# Fitting a minibinder to a UPF0102 protein

How can a binder cover an oily patch while accommodating the acidic and basic side chains around it? That is the problem posed by this site on the UPF0102 protein HMPREF0078_1106 from Anaerococcus, approached here with a helical minibinder of 70 residues. Every complex shown or described is a model, and every binding outcome is predicted from it rather than measured.

Target sequence: MKSKKRTIGDFGEEIALKYLEKKGYQILDRNFLKYYGEIDIIAIKNDILTFVEVKTRKNDEFKPASLDVDYYKQERIKKTAQAYIMEKDLGEFLISFDVCEVYLENKTIHYIKNAFGD

Starting binder: SPDLTAAQVKAEVKKALARKHPDATKKEQERVMSILDTLIGYLGDLYHPVLKWNGITIDEFVDFLVRKAR

Here is the predicted structure of the unmutated complex.
């Protein structure tokens, strides 16, 4: 069960990665992991450093497309992004926290720029 | 041009695995096929159309499967 869910999520991340490349993003990293959090995709376009949370769903029947990343997940992502920025010396870039919702059966992506953060 | 069935995708993955990753161990090959079975079980016959929707070739998909298997 956990292995199945992880496998499907990883597949959704490959789809999100292809989508971002087609949109002109340069992929900098994937699955950037700290003990306190993880970022699925880190990319850059037009000097905007973008941290992407990927949400993979079979179809749109389970949840509305507008559901936000919960508060605690957002805080872990922000902390992890700060670590990436410091580690790579990327403090000069504008930052975006995006959500990429992948609906596998529908073959659609709902991409939400600046989904959270300040 | 037509969508491949699950059996046809499995056959193509096996061919690409042998060609692209000839040094993959027997256990890695088994994990590749297990991961593929999971995805096929989730999407059924829609699985190949989903790959095509994003322009993911069988070769690129095999690279993904091997990455997950290792």
């Amino acid at each position: 069960m956990k292995s199945k869910k992880r496998t499907i999520g990883d597949f959704g991340e490959e789809i999100a990665l292809k989508y971002l490349e087609k949109k002109g993003y340069q992929i900098l990293d994937r699955n950037f992991l700290k003990y306190y959090g993880e970022i699925d995709i880190i990319a850059i376009k037009n000097d905007i450093l973008t941290f992407v949370e990927v949400k993979t769903r079979k179809n749109d029947e389970f949840k509305p497309a507008s559901l936000d990343v919960d508060y605690y997940k957002q805080e872990r992502i922000k902390k992890t992004a700060q670590a990436y920025i410091m580690e790579k010396d990327l403090g000069e870039f504008l930052i975006s926290f995006d959500v990429c919702e992948v609906y596998l059966e529908n073959k659609t992506i709902h991409y939400i720029k600046n989904a959270f953060g300040d | 041009s037509p969508d491949l069935t699950a059996a046809q995708v499995k056959a193509e993955v096996k061919k690409a695995l042998a060609r692209k990753h000839p040094d993959a161990t027997k256990k890695e090959q088994e994990r590749v096929m297990s991961i593929l079975d999971t995805l096929i079980g989730y999407l059924g016959d829609l699985y190949h159309p989903v790959l095509k929707w994003n322009g993911i070739t069988i070769d690129e998909f095999v690279d993904f499967l091997v990455r997950k298997a290792r």

Each mutant is made from, and compared with, the best design so far.

## F61R

Q: Binder Phe61, in helix 4, rests against target Phe11. What happens with arginine here?

A: Computed binding goes down sharply, and Phe61 stays. The mutant has no reliable placement on the target, probably because a charged group is a poor substitute for a ring on this nonpolar surface.

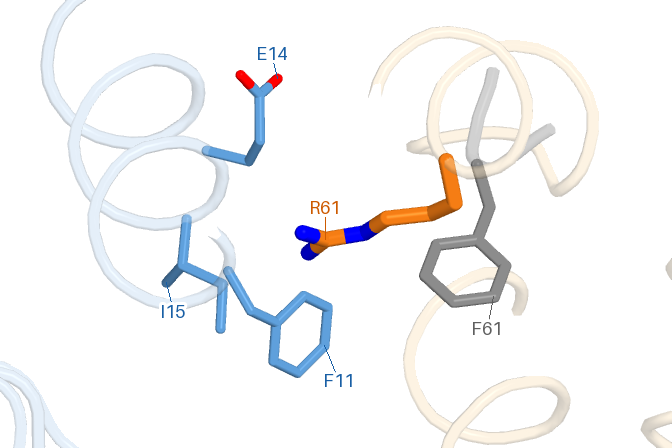
F61R laid onto the earlier pose, with the old side chain gray, the new one orange, and target Phe11, Glu14 and Ile15 blue. Dashes in these pictures mark polar contacts in a single prediction; the text follows the consensus of the predictions, so the two can differ.

## Y42F

Q: Binder Tyr42, in helix 2, touches target Ile8, Lys58 and Leu104. Its backbone hydrogen-bonds to Lys58, and its hydroxyl to that residue's backbone. How does phenylalanine compare?

A: The predicted loss is large, so tyrosine is kept. No convincing complex emerges. Since only the hydroxyl is removed, its hydrogen bond likely helps fix the binder in place.

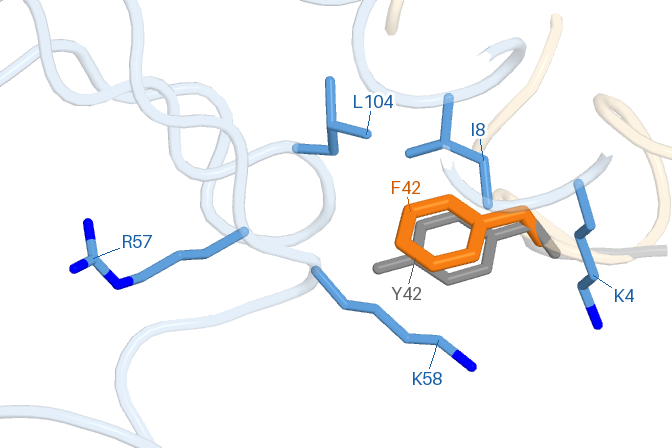
Y42F overlaid on the earlier pose, with target Ile8, Lys58 and Leu104.

## F64E

Q: Binder Phe64, in helix 4, lies across target Asp10, Phe11 and Glu14. What does glutamate do?

A: It brings a large predicted loss and is dropped. The binder's position becomes uncertain, plausibly because the change removes aromatic packing and puts a negative charge beside two acids.

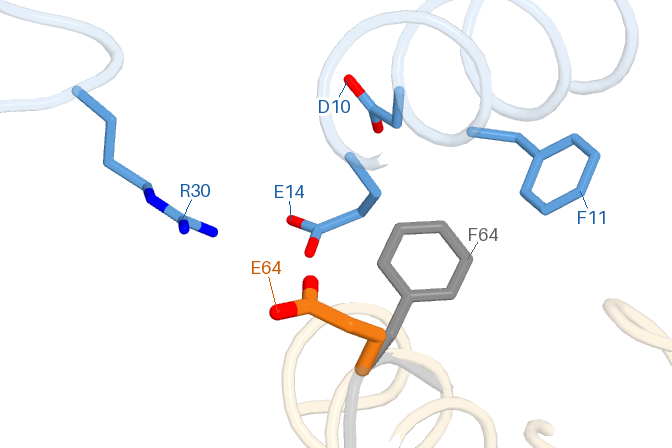
F64E overlaid on the earlier pose, with target Asp10, Phe11 and Glu14.

## I56V

Q: Binder Ile56, in the loop between helices 3 and 4, contacts target Lys18. What follows from shortening it to valine?

A: Computed binding falls steeply, and isoleucine remains. With no dependable model of the complex, the cause is unclear, though the extra carbon may be needed to reach the target or support the loop.

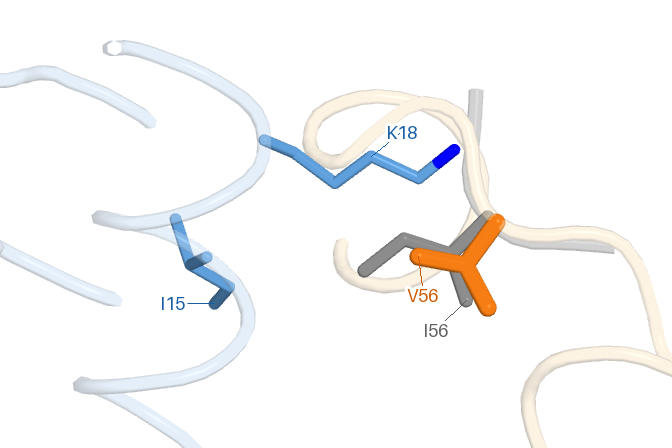
I56V overlaid on the earlier pose, with target Ile15 and Lys18.

## G55Q

Q: Binder Gly55, in the same loop, only grazes target Lys18 and Lys22. How does glutamine fare?

A: A large predicted loss rules it out, and the binder finds no clear orientation. The loop may need a backbone shape that glycine adopts easily, or may lack room for a side chain.

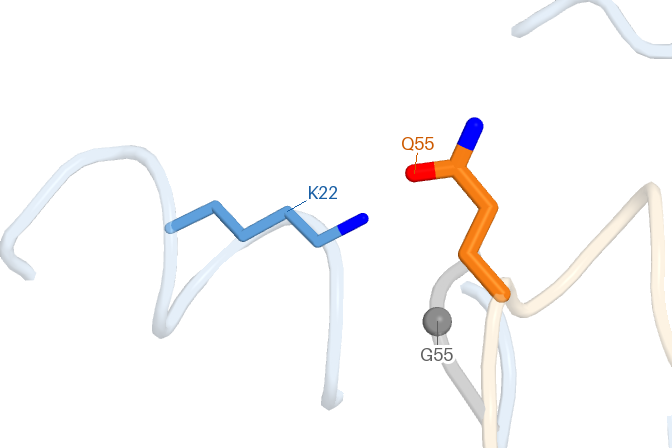
G55Q overlaid on the earlier pose, with target Lys22.

## I35R

Q: Binder Ile35, in helix 2, just brushes target Thr7. What if it becomes arginine?

A: Computed binding holds about level, and the change is not kept. Arg35 makes fuller contact with Thr7, but this peripheral contact seems to be worth little.

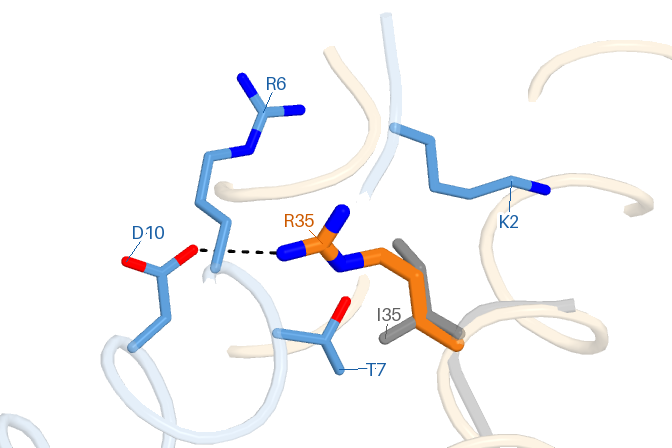
I35R with target Lys2, Arg6, Thr7 and Asp10.

## E60R

Q: Binder Glu60, in helix 4, forms a salt bridge with target Lys18. What does reversing its charge do?

A: Computed binding goes far down, so Glu60 stays. The mutant cannot be placed reliably, likely because attraction to the lysine turns into repulsion.

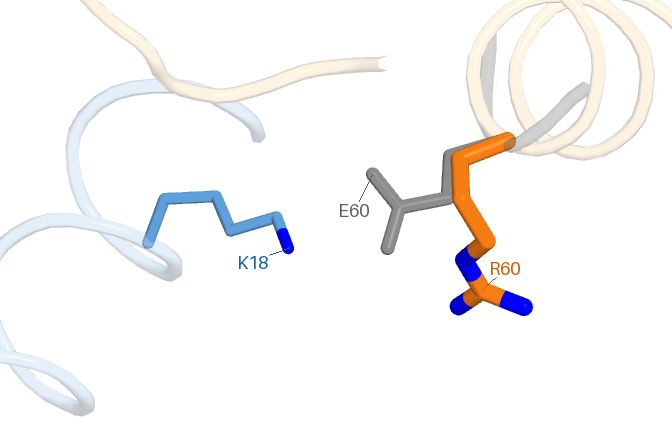
E60R overlaid on the earlier pose, with target Lys18.

## R67E

Q: Binder Arg67, in helix 4, forms a salt bridge with target Glu14 but also sits near target Arg30. How does glutamate compare?

A: The prediction hardly moves, and arginine is retained. Glu67 loses the bridge and lies near the like charge of Glu14. Relief of the repulsion from Arg30 may offset that cost.

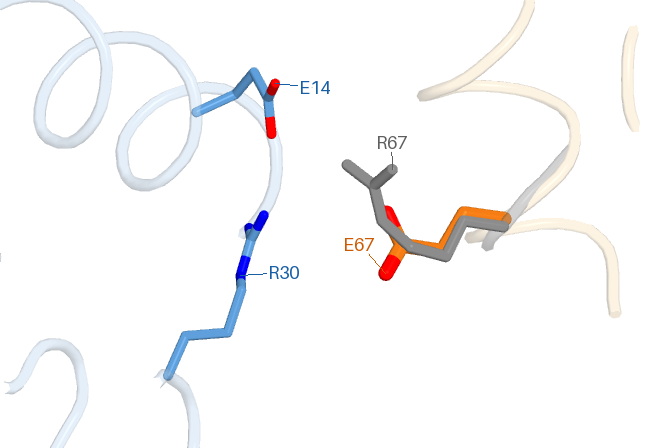
R67E with target Glu14 and Arg30.

## N54A

Q: Binder Asn54, in helix 3, touches target Ile15 and hydrogen-bonds through its backbone to target Lys22. What happens with alanine?

A: The predicted gain is large, and this mutant becomes the best design so far. Ala54 keeps both contacts. Nearby, the backbone of binder Gly55 gains a hydrogen bond to target Lys18, and binder Ile56 now reaches target Glu14 and Ile15. A small, helix-favoring methyl group probably suits Ile15 better than a polar amide and lets the loop settle closer.

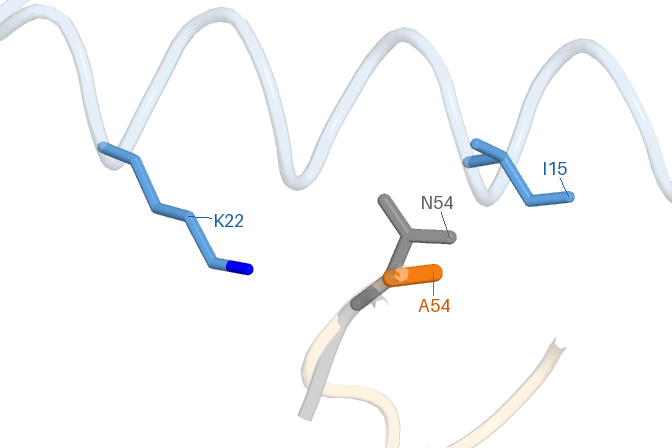
N54A with target Ile15 and Lys22.

## I35M

Q: With Ala54 in place, binder Ile35 still only skims target Thr7. What does methionine do?

A: There is no clear predicted gain or loss, so Ile35 stays. Met35 lies against target Lys2 and Thr7, and binder Lys68 gains a hydrogen bond to target Asn31. These contacts may be too exposed to matter.

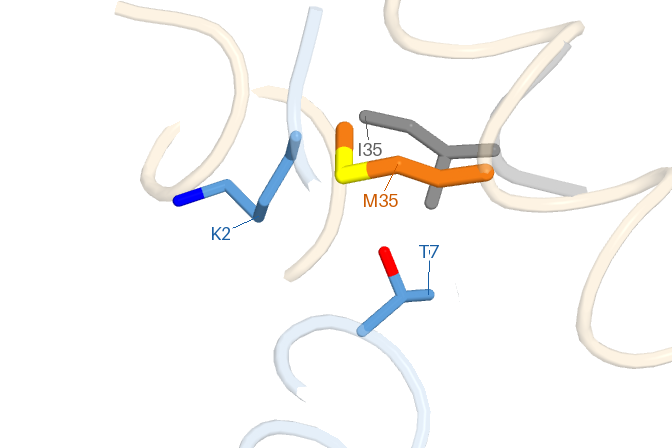
I35M with target Lys2 and Thr7.

## R31K

Q: Binder Arg31, in helix 2, makes no lasting contact with the target. How does lysine fare?

A: Computed binding is essentially unchanged, and the change is left out. Lys31 also stays clear of the target, which presumably senses little difference between two positive side chains.

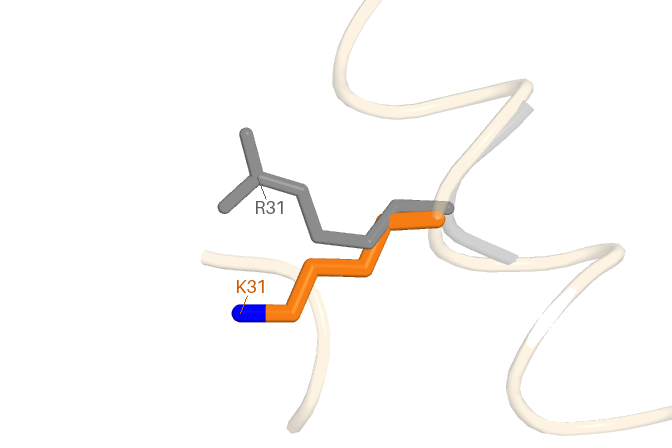
R31K, with no target residue near enough to draw.

## I35Q

Q: What if binder Ile35, with its faint contact to target Thr7, becomes a polar glutamine?

A: The prediction is about the same, and isoleucine remains. Gln35 touches Thr7 and hydrogen-bonds to target Lys2, a bond that may merely replace one with water.

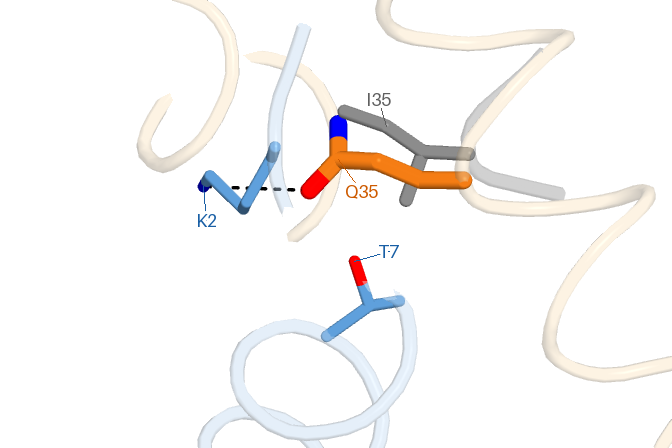
I35Q with target Lys2 and Thr7.

## I56Q

Q: Binder Ile56 now sits against target Glu14, Ile15 and Lys18. What is the effect of glutamine?

A: Computed binding drops heavily, so Ile56 is kept. Gln56 scarcely reaches Glu14 and Lys18, and binder Ala54 loses its backbone bond to target Lys22. Together with the valine mutant, this suggests that both isoleucine's size and its nonpolar character matter.

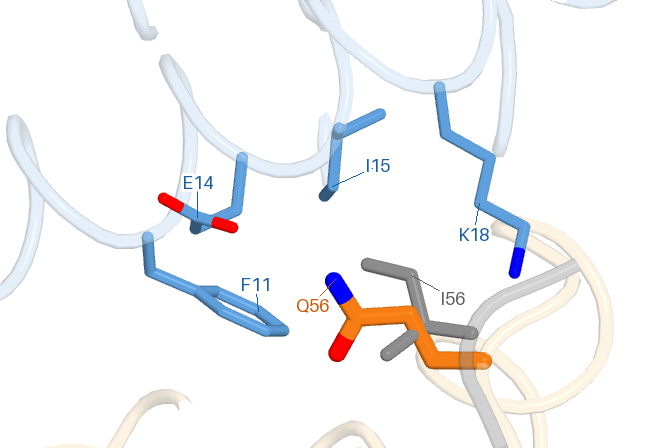
I56Q with target Phe11, Glu14, Ile15 and Lys18.

## L46I

Q: Binder Leu46, in helix 3, leans on target Glu105. How does its isomer isoleucine compare?

A: Computed binding stays roughly where it is, and leucine is retained. Ile46 meets the same residue, so this contact appears to tolerate either branching pattern.

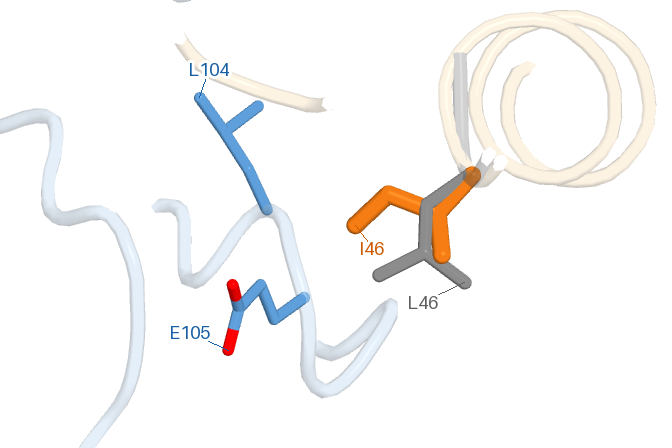
L46I with target Leu104 and Glu105.

## Y47L

Q: Binder Tyr47, in helix 3, contacts target Phe11. What happens with leucine?

A: Computed binding goes up, and Y47L joins N54A in the best design so far. Leu47 still touches Phe11, while binder Leu39 loses contact with target Ile8. The contacts do not explain the gain, though a smaller, wholly nonpolar side chain may fit better beside the ring.

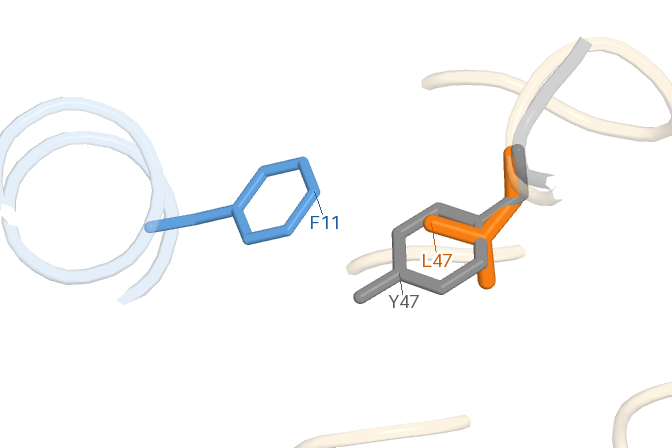
Y47L with target Phe11.

## L51H

Q: Binder Leu51, one turn further along helix 3, also meets target Phe11. What does histidine do?

A: The result is a predicted loss, and Leu51 stays. His51 keeps the contact and binder Leu39 regains target Ile8, but binder Val50 parts from target Lys107 and binder Ala54 loses its bond to target Lys22. The polar ring likely fits this oily cluster less well and shifts the helix.

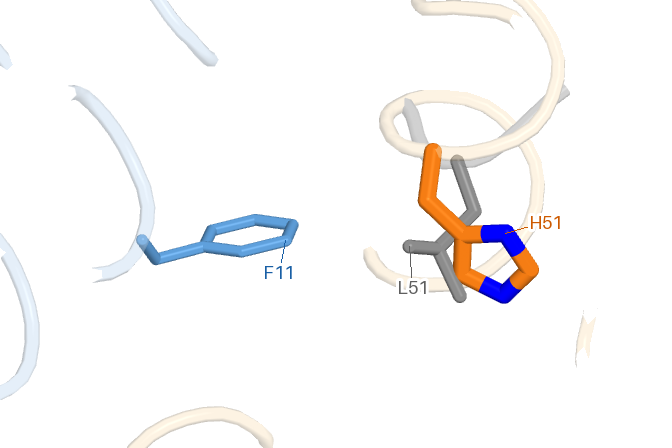
L51H with target Phe11.

## The design with N54A and Y47L

The best design overall carries N54A and Y47L. It shows a large predicted gain over the start, and its interface is modeled with confidence.

Final binder: SPDLTAAQVKAEVKKALARKHPDATKKEQERVMSILDTLIGYLGDLLHPVLKWAGITIDEFVDFLVRKAR

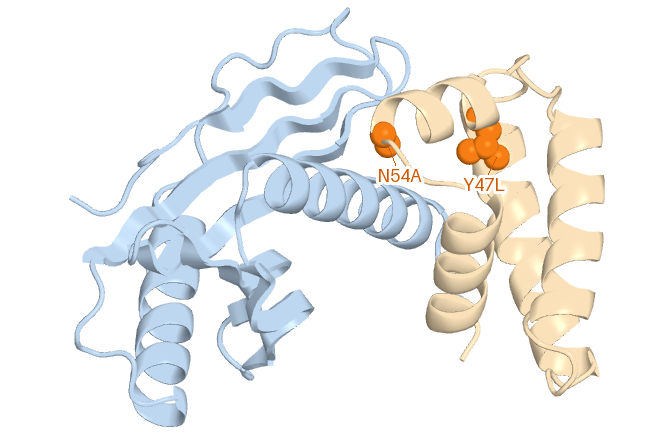
The final complex, with the target pale blue, the binder pale orange, and the side chains from N54A and Y47L as orange spheres.

## What this target wants

The predictions favor a nonpolar cover for target Phe11, built from binder Leu39, Leu47, Val50, Leu51, Phe61 and Phe64. On one side, they favor tyrosine at binder position 42, whose hydroxyl bonds to the backbone of target Lys58. On the other, they favor a small Ala54, Gly55 and a full-sized nonpolar Ile56 against target Ile15, Lys18 and Lys22, with acidic Glu60 on the binder pairing with Lys18. Binder Trp53 also spans target Ile15 and the strand from Lys107 to Ile109, though no mutant tests it.

In these models, the things to avoid are charged or polar replacements at binder positions 51, 61 and 64, removal of the Tyr42 hydroxyl, added bulk at 55, a shorter or polar residue at 56, and a positive charge at 60. Binder positions 31, 35, 46 and 67 tolerate the changes tried, and extra contacts from position 35 bring no predicted gain.